# Fitting a helical minibinder to a VOC family protein

How does a binder cover a patch of oily side chains while also satisfying the polar groups around it? That is the problem posed by this site on a VOC family protein from Chloroflexota, where methionines, leucines and a tryptophan lie among charged residues and exposed loops.

Target sequence: MSAIHWFELPVDDISRACTFYGSVLNAELKPMDLTETMGTHIAMIPHEEGTGGMLVQGREQGYVPSVEGSLLYLAVKGDMDGALGRVEAGGGQVILPKTSLGDADPGFIAWINDTEGNRVGLYSKE

Starting binder sequence: SLVMRLLRQIHFELAQLFSVAMSKKTDESYDKAYAEGKAFGERVVAEGEFATEADREELERLFLKLLKDYSDTVREDVDERKARLANGESDDNN

A model of the two together, with the target as the first chain:
């Protein structure tokens, strides 16, 4: 059982966020208008196993983007350099560049600011 | 309200089921998510301890709308993938 079961990342513009994260994660993200039921807009982030999550637009429901607070690390398929290039091209900003972890986990991390006002971590094996 | 609490329960279940189907993008994964999501929502509607039948009917209406929104989105995603493969295009979702 993982320490995180499900995550929700607040966004201010679901379409803009889907474009940004779709590019960064190399995934096709589909915005959904759930205002009639949940009062929000969402986009599921595809996942094969483990923890899934979604982007949520819903300030009135308490979904407020922030560069402060918890730091969510999203997994990137492929290499970190490619993902960070797509961050910059998509209007985000790299804050902590590709950084090797130790021998116990030979992967990489980075930190970014997304297009929504969040600080987000990335993790890659390469 | 009880209606909204139970709807949130259904929403989380549908999100988990359908996010897996969006990753796999097959008819089989879609059919599984739909069947399980529908069964779960029907059970929640049936087992809810509502003060009035109007509340049960409202939850059922909202559940069916939510199921349709999730299922239509994922159905479209799967169909688009199938159309790309039928046209000989590569599946570059890494």
């Amino acid at each position: 059982m993982s320490a995180i079961h499900w995550f929700e990342l607040p966004v201010d513009d679901i379409s803009r966020a889907c474009t940004f994260y779709g590019s960064v994660l190399n995934a096709e993200l589909k915005p959904m208008d759930l205002t009639e039921t949940m009062g929000t807009h969402i986009a599921m982030i595809p996942h094969e196993e483990g923890t899934g999550g979604m982007l949520v637009q819903g300030r009135e429901q308490g979904y407020v983007p922030s560069v402060e607070g918890s730091l969510l690390y999203l997994a990137v398929k492929g290499d970190m350099d490619g993902a960070l290039g797509r961050v910059e091209a998509g209007g985000g900003q790299v804050i902590l560049p590709k950084t090797s972890l130790g021998d116990a986990d030979p992967g990489f991390i980075a930190w970014i600011n997304d297009t929504e006002g969040n600080r987000v971590g990335l993790y890659s094996k390469e | 309200s009880l209606v909204m609490r139970l709807l949130r329960q259904i929403h989380f279940e549908l999100a988990q089921l359908f996010s897996v189907a969006m990753s796999k993008k097959t008819d089989e994964s879609y059919d599984k998510a739909y069947a399980e999501g529908k069964a779960f929502g029907e059970r929640v509607v049936a087992e809810g301890e509502f003060a009035t039948e109007a509340d049960r009917e409202e939850l059922e209406r909202l559940f069916l709308k939510l199921l349709k929104d999730y299922s239509d989105t994922v159905r479209e995603d799967v169909d688009e993938r199938k159309a790309r493969l039928a046209n000989g295009e590569s599946d570059d979702n890494n």

The 94-residue binder meets the site mainly through helices 1 and 3. Each trial makes one substitution in the working design, the best so far, and is compared with it. All structures and outcomes here come from computation, and no affinity is measured.

## Helix 3 and the hydrophobic patch

What happens when binder Tyr70, in helix 3, changes to His?

Result: computed binding goes down sharply, and Tyr70 stays. Tyrosine lies against the target's Met32, Ile42 and Met44, while histidine reaches only the methionines. Elsewhere, binder Arg84 loses its salt bridge to target Glu28. A small, polar ring is probably a poor partner for such oily neighbours.

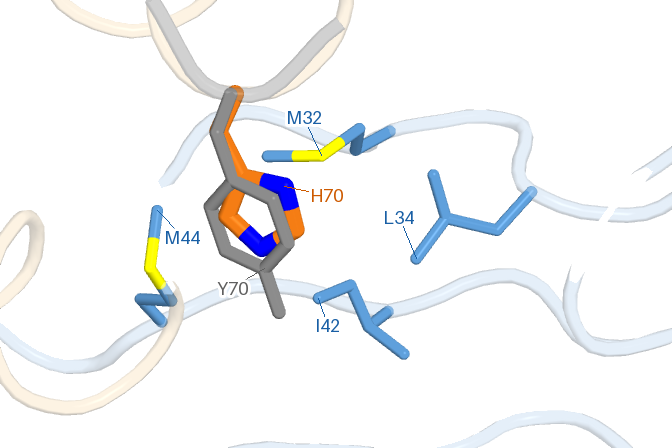
Tyr70 to His near target Met32, Leu34, Ile42 and Met44, with the old side chain gray, the new one orange and target residues blue. Dashes in these pictures mark polar contacts in a single prediction; only those that persist from model to model count as bonds in the text.

One turn away, what does Leu66 to Met do?

Result: computed binding goes down, so leucine remains. Leucine touches the target's Leu34, Thr37 and Met38, and methionine gives up Leu34. Both are hydrophobic, which suggests that the branched shape of leucine fits this spot better.

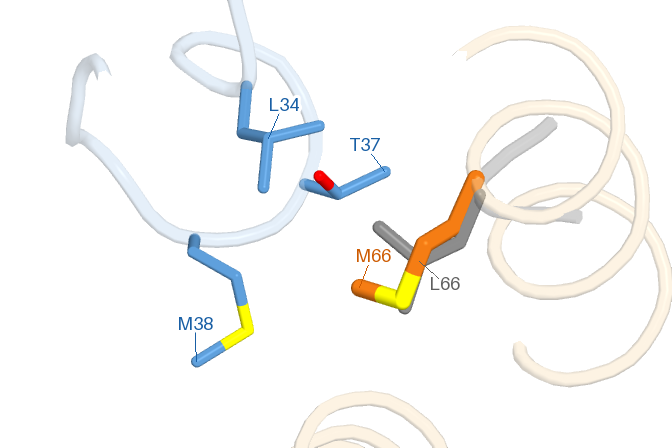
Leu66 to Met near target Leu34, Thr37 and Met38.

## The loop around target Glu28 and Lys30

How does the design respond to Met22 to Tyr, in helix 1?

Result: computed binding goes up, and Tyr22 enters the working design. Like methionine, it rests against the target's Lys30, Met44 and Pro46, but it adds hydrogen bonds to the backbone of Glu28 and Lys30. The ring preserves the packing while the hydroxyl can pair with the loop, which plausibly outweighs a few contacts lost elsewhere along helix 1.

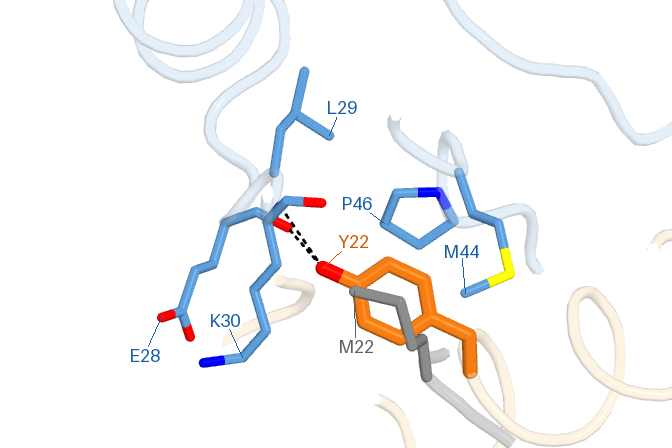
Met22 to Tyr near target Glu28, Lys30, Met44 and Pro46.

What about Asn94 to Lys, at the binder's C-terminus?

Result: computed binding holds steady, and Asn94 is retained. Asparagine lies against the target's Ala27 and Glu28, whereas lysine only grazes Ala27 and Lys77. A chain end is often mobile, so its side chain may count for little.

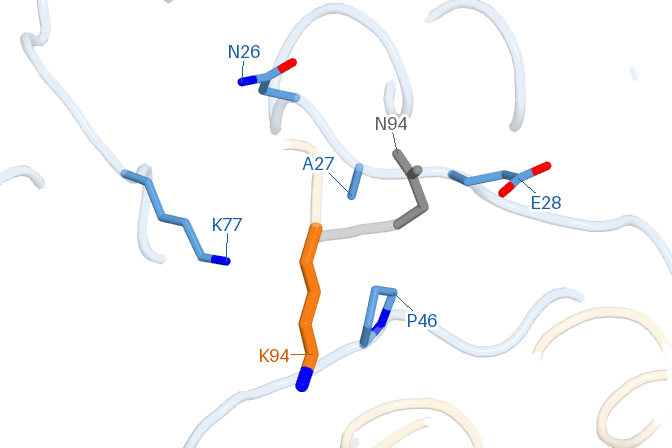
Asn94 to Lys near target Ala27, Glu28 and Lys77.

What follows from binder Asp77 to Ala, in helix 3?

Result: computed binding goes up, and Ala77 joins Tyr22 in the working design. Aspartate touches the target's Lys30 but also holds a negative charge close to Glu28. Alanine removes that charge and hardly reaches Lys30. Meanwhile, binder Glu76 forms a salt bridge with Lys30, and binder Asn94 gains a backbone hydrogen bond to Glu28. Relief of repulsion is a likely cause, perhaps helped by these new pairings.

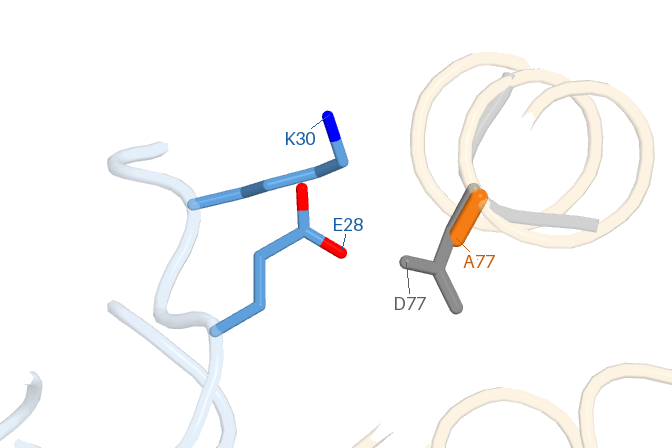
Asp77 to Ala near target Glu28 and Lys30.

## The start of helix 3

Does Ala54 to Glu alter the prediction?

Result: computed binding is essentially unchanged, and Ala54 stays. Neither side chain makes lasting contact with the target, so the added charge has no evident partner there to attract or repel.

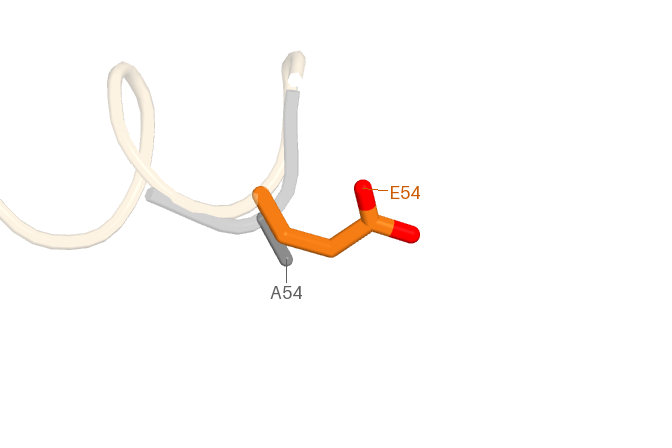
Ala54 to Glu, with no target residue close enough to be drawn.

## Both helices along the hydrophobic patch

Back at binder position 70, what does Tyr70 to Met do?

Result: computed binding stays level, so tyrosine keeps its place. In the working design it touches the target's Met32, Leu34, Ile42 and Met44, and methionine retains only Met32 and Leu34. Histidine also loses Ile42, so that loss alone is unlikely to explain its large drop. Hydrophobic character seems more important than a ring, though the two trials start from different designs.

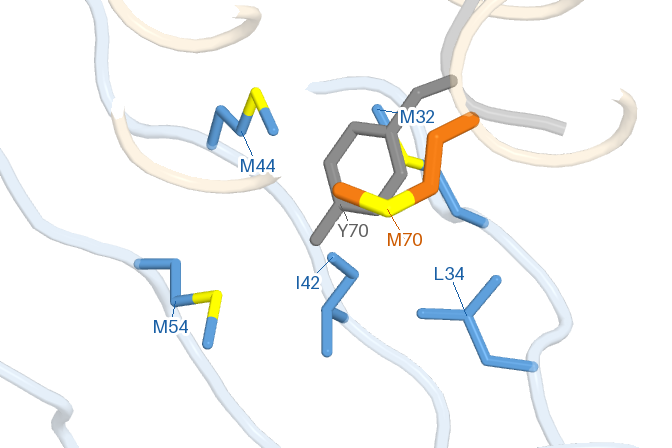
Tyr70 to Met near target Met32, Leu34, Ile42 and Met44.

How does Phe18 to Leu fare in helix 1?

Result: there is no clear shift in computed binding, and Phe18 remains. Both side chains merely brush the target's Met44, so this exchange of hydrophobic groups has little interface to disturb.

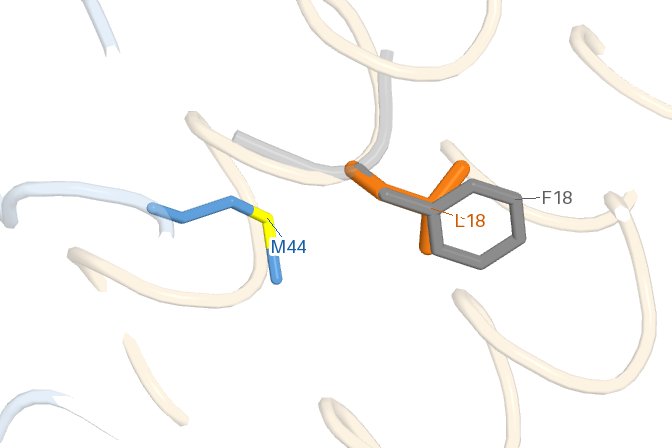
Phe18 to Leu near target Met44.

What comes of His11 to Asp, in the same helix?

Result: computed binding is about the same, and His11 is kept. Histidine touches the target's Leu34 and Met38, aspartate only Met38. Elsewhere, binder Tyr70 loses target Ile42, and binder Lys65 gains a salt bridge to target Glu36. A charge beside oily residues often carries a cost, and the contacts do not settle why none shows here.

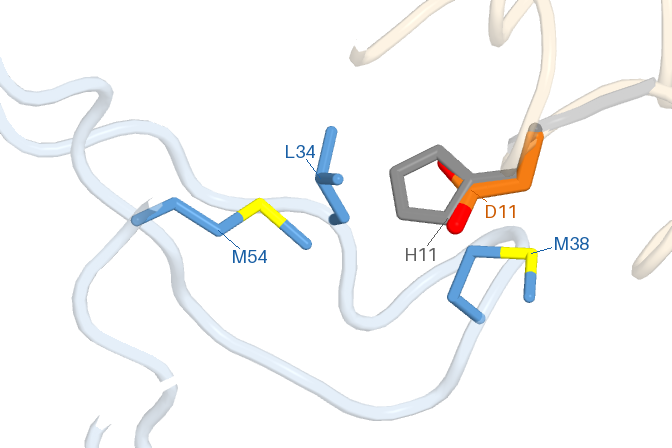
His11 to Asp near target Leu34, Met38 and Met54.

## Around target Glu36, Trp6 and His47

What is the effect of Arg61 to Lys, in helix 3?

Result: computed binding barely moves, leaving Arg61 in place. Arginine forms a salt bridge with the target's Glu36, while the shorter lysine makes no stable contact. The bridge appears dispensable, perhaps because water competes well for charges at the rim.

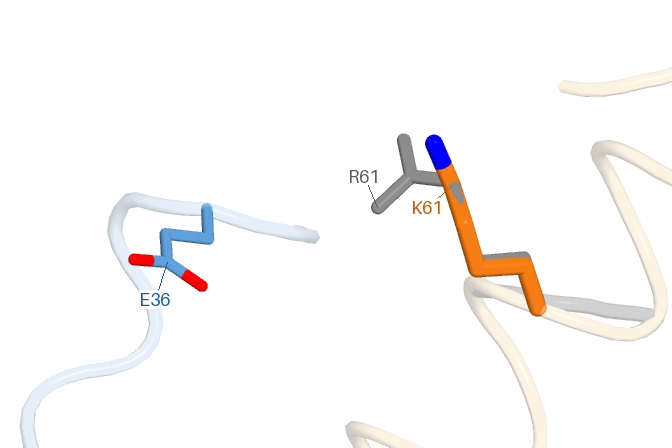
Arg61 to Lys near target Glu36.

And Ala15 to Val, in helix 1?

Result: computed binding shows no real change, so Ala15 stays. Alanine sits against the target's Trp6, and valine reaches Met44 as well, while binder His11 loses target Leu34. There seems to be room for a slightly larger group, without a net reward.

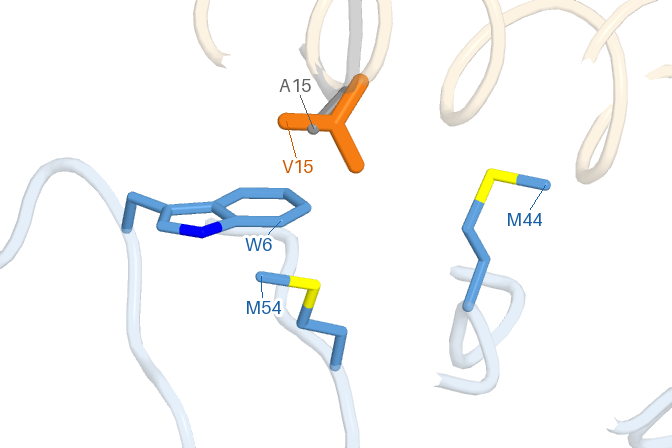
Ala15 to Val near target Trp6, Met44 and Met54.

Does Lys65 to Ser, in helix 3, make a difference?

Result: computed binding remains level, and Lys65 is retained. Lysine lies along the target's Glu36 and Thr37, whereas serine scarcely reaches Thr37. Binder Asn94 also loses its backbone hydrogen bond to target Glu28. Neither interaction looks essential.

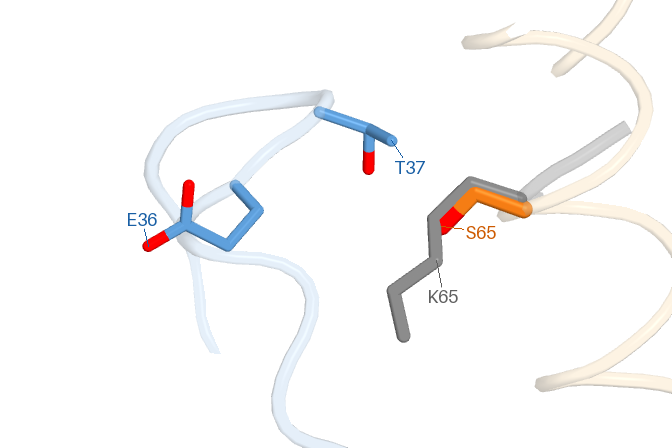
Lys65 to Ser near target Glu36 and Thr37.

How does Ser23 to Leu play out in helix 1?

Result: computed binding goes down, and Ser23 stays. Serine touches the target's Pro46 and His47 and hydrogen-bonds to the His47 backbone. Leucine keeps the packing and extends it to Glu48, but its side chain cannot form that bond. The links from binder Glu76 to target Lys30 and from binder Asn94 to target Glu28 also disappear. The likely lesson is that extra packing does not replace a polar partner for this loop.

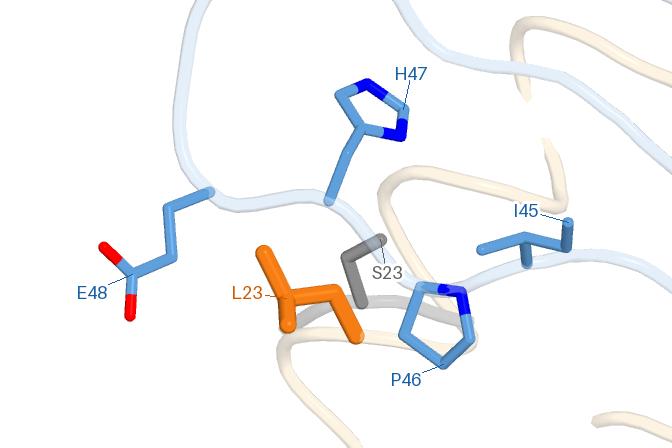
Ser23 to Leu near target Pro46, His47 and Glu48.

## Along the contact face of helix 3

What does Lys65 to Met bring?

Result: computed binding is much as before, so the working design keeps lysine. Methionine lies against the target's Glu36 and Thr37 just as lysine does. Taken with the serine trial, this suggests that the position requires neither charge nor length.

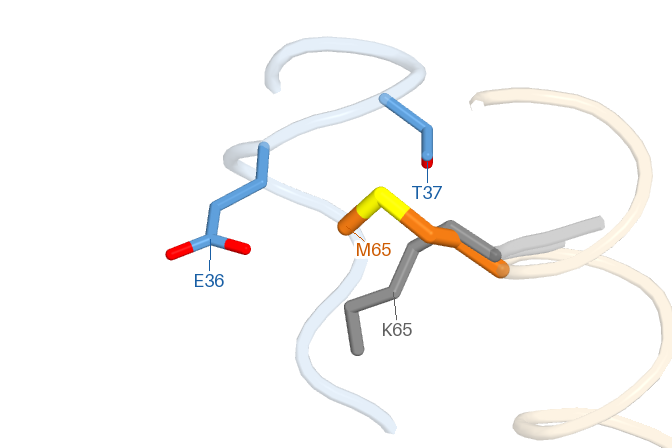
Lys65 to Met near target Glu36 and Thr37.

Where does Thr73 to Ala leave the design?

Result: computed binding holds, and Thr73 remains. Threonine touches the target's Lys30 and Met32, alanine only Met32. Binder Tyr22 and Glu76 also stop packing against Lys30, so close packing around that lysine seems to add little.

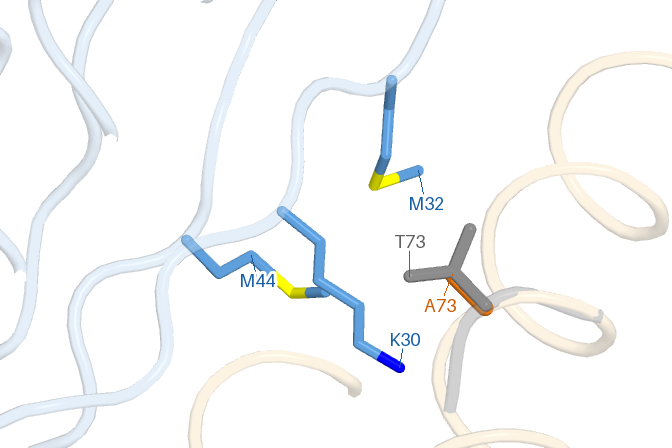
Thr73 to Ala near target Lys30, Met32 and Met44.

What happens with Leu62 to Lys?

Result: computed binding is effectively the same, and Leu62 is kept. Both residues touch the target's Thr37. Lysine's hydrocarbon stem can presumably stand in for leucine while its charged tip stays in water.

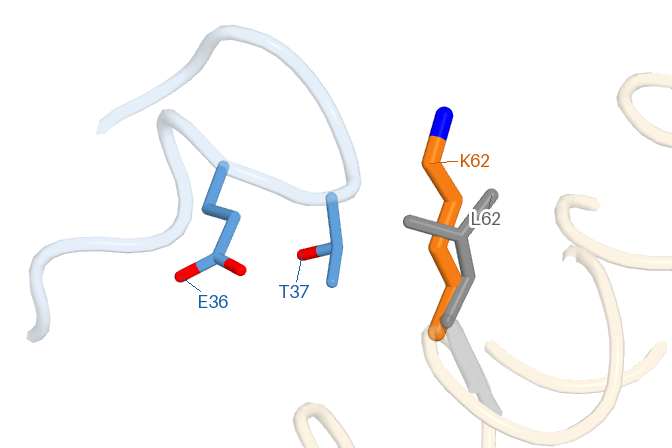
Leu62 to Lys near target Glu36 and Thr37.

And how does Leu66 to Phe compare?

Result: computed binding goes down steeply, so Leu66 stays. Phenylalanine touches the same target residues, Leu34, Thr37 and Met38, so the contacts alone do not explain the drop. With methionine also scoring below leucine, a reasonable inference is that this spot selects for shape, and a broad, rigid ring fits badly.

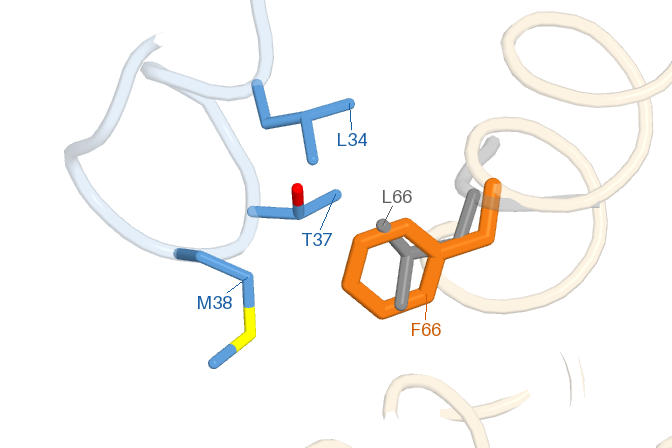
Leu66 to Phe near target Leu34, Thr37 and Met38.

## The whole interface

The best design carries Met22 to Tyr and Asp77 to Ala. Its computed binding is far above that of the start, and its interface is predicted with confidence.

Final binder sequence: SLVMRLLRQIHFELAQLFSVAYSKKTDESYDKAYAEGKAFGERVVAEGEFATEADREELERLFLKLLKDYSDTVREAVDERKARLANGESDDNN

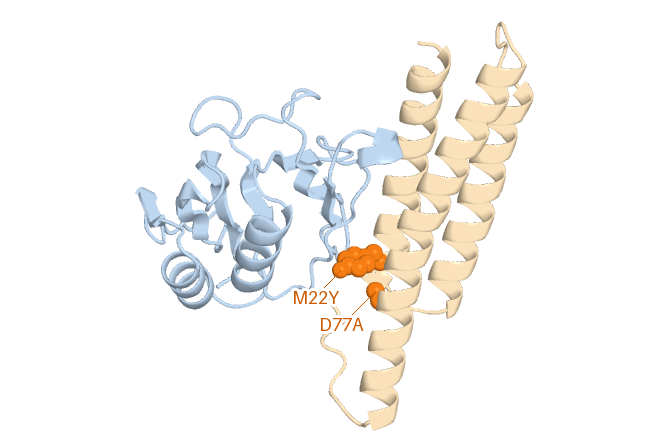
The final complex, with the target pale blue, the binder pale orange and the side chains that differ from the start as orange spheres.

What, then, does this target want? On the hydrophobic patch, the predictions favor leucine at binder position 66, against target Leu34, Thr37 and Met38, and a large hydrophobic side chain, tyrosine or methionine, at 70. At the loops they favor side chains that both pack and hydrogen-bond to backbone: binder Tyr22 at target Glu28, and binder Ser23 at target His47. Near target Glu28 they prefer neutral alanine at binder position 77, with binder Glu76 and Glu80 pairing with target Lys30.

Binder positions 11, 15, 18, 54, 61, 62, 65, 73 and 94 tolerate the substitutions tried, one at a time. The choices to avoid, according to the predictions, are histidine at 70, methionine or phenylalanine at 66, leucine at 23 and aspartate at 77.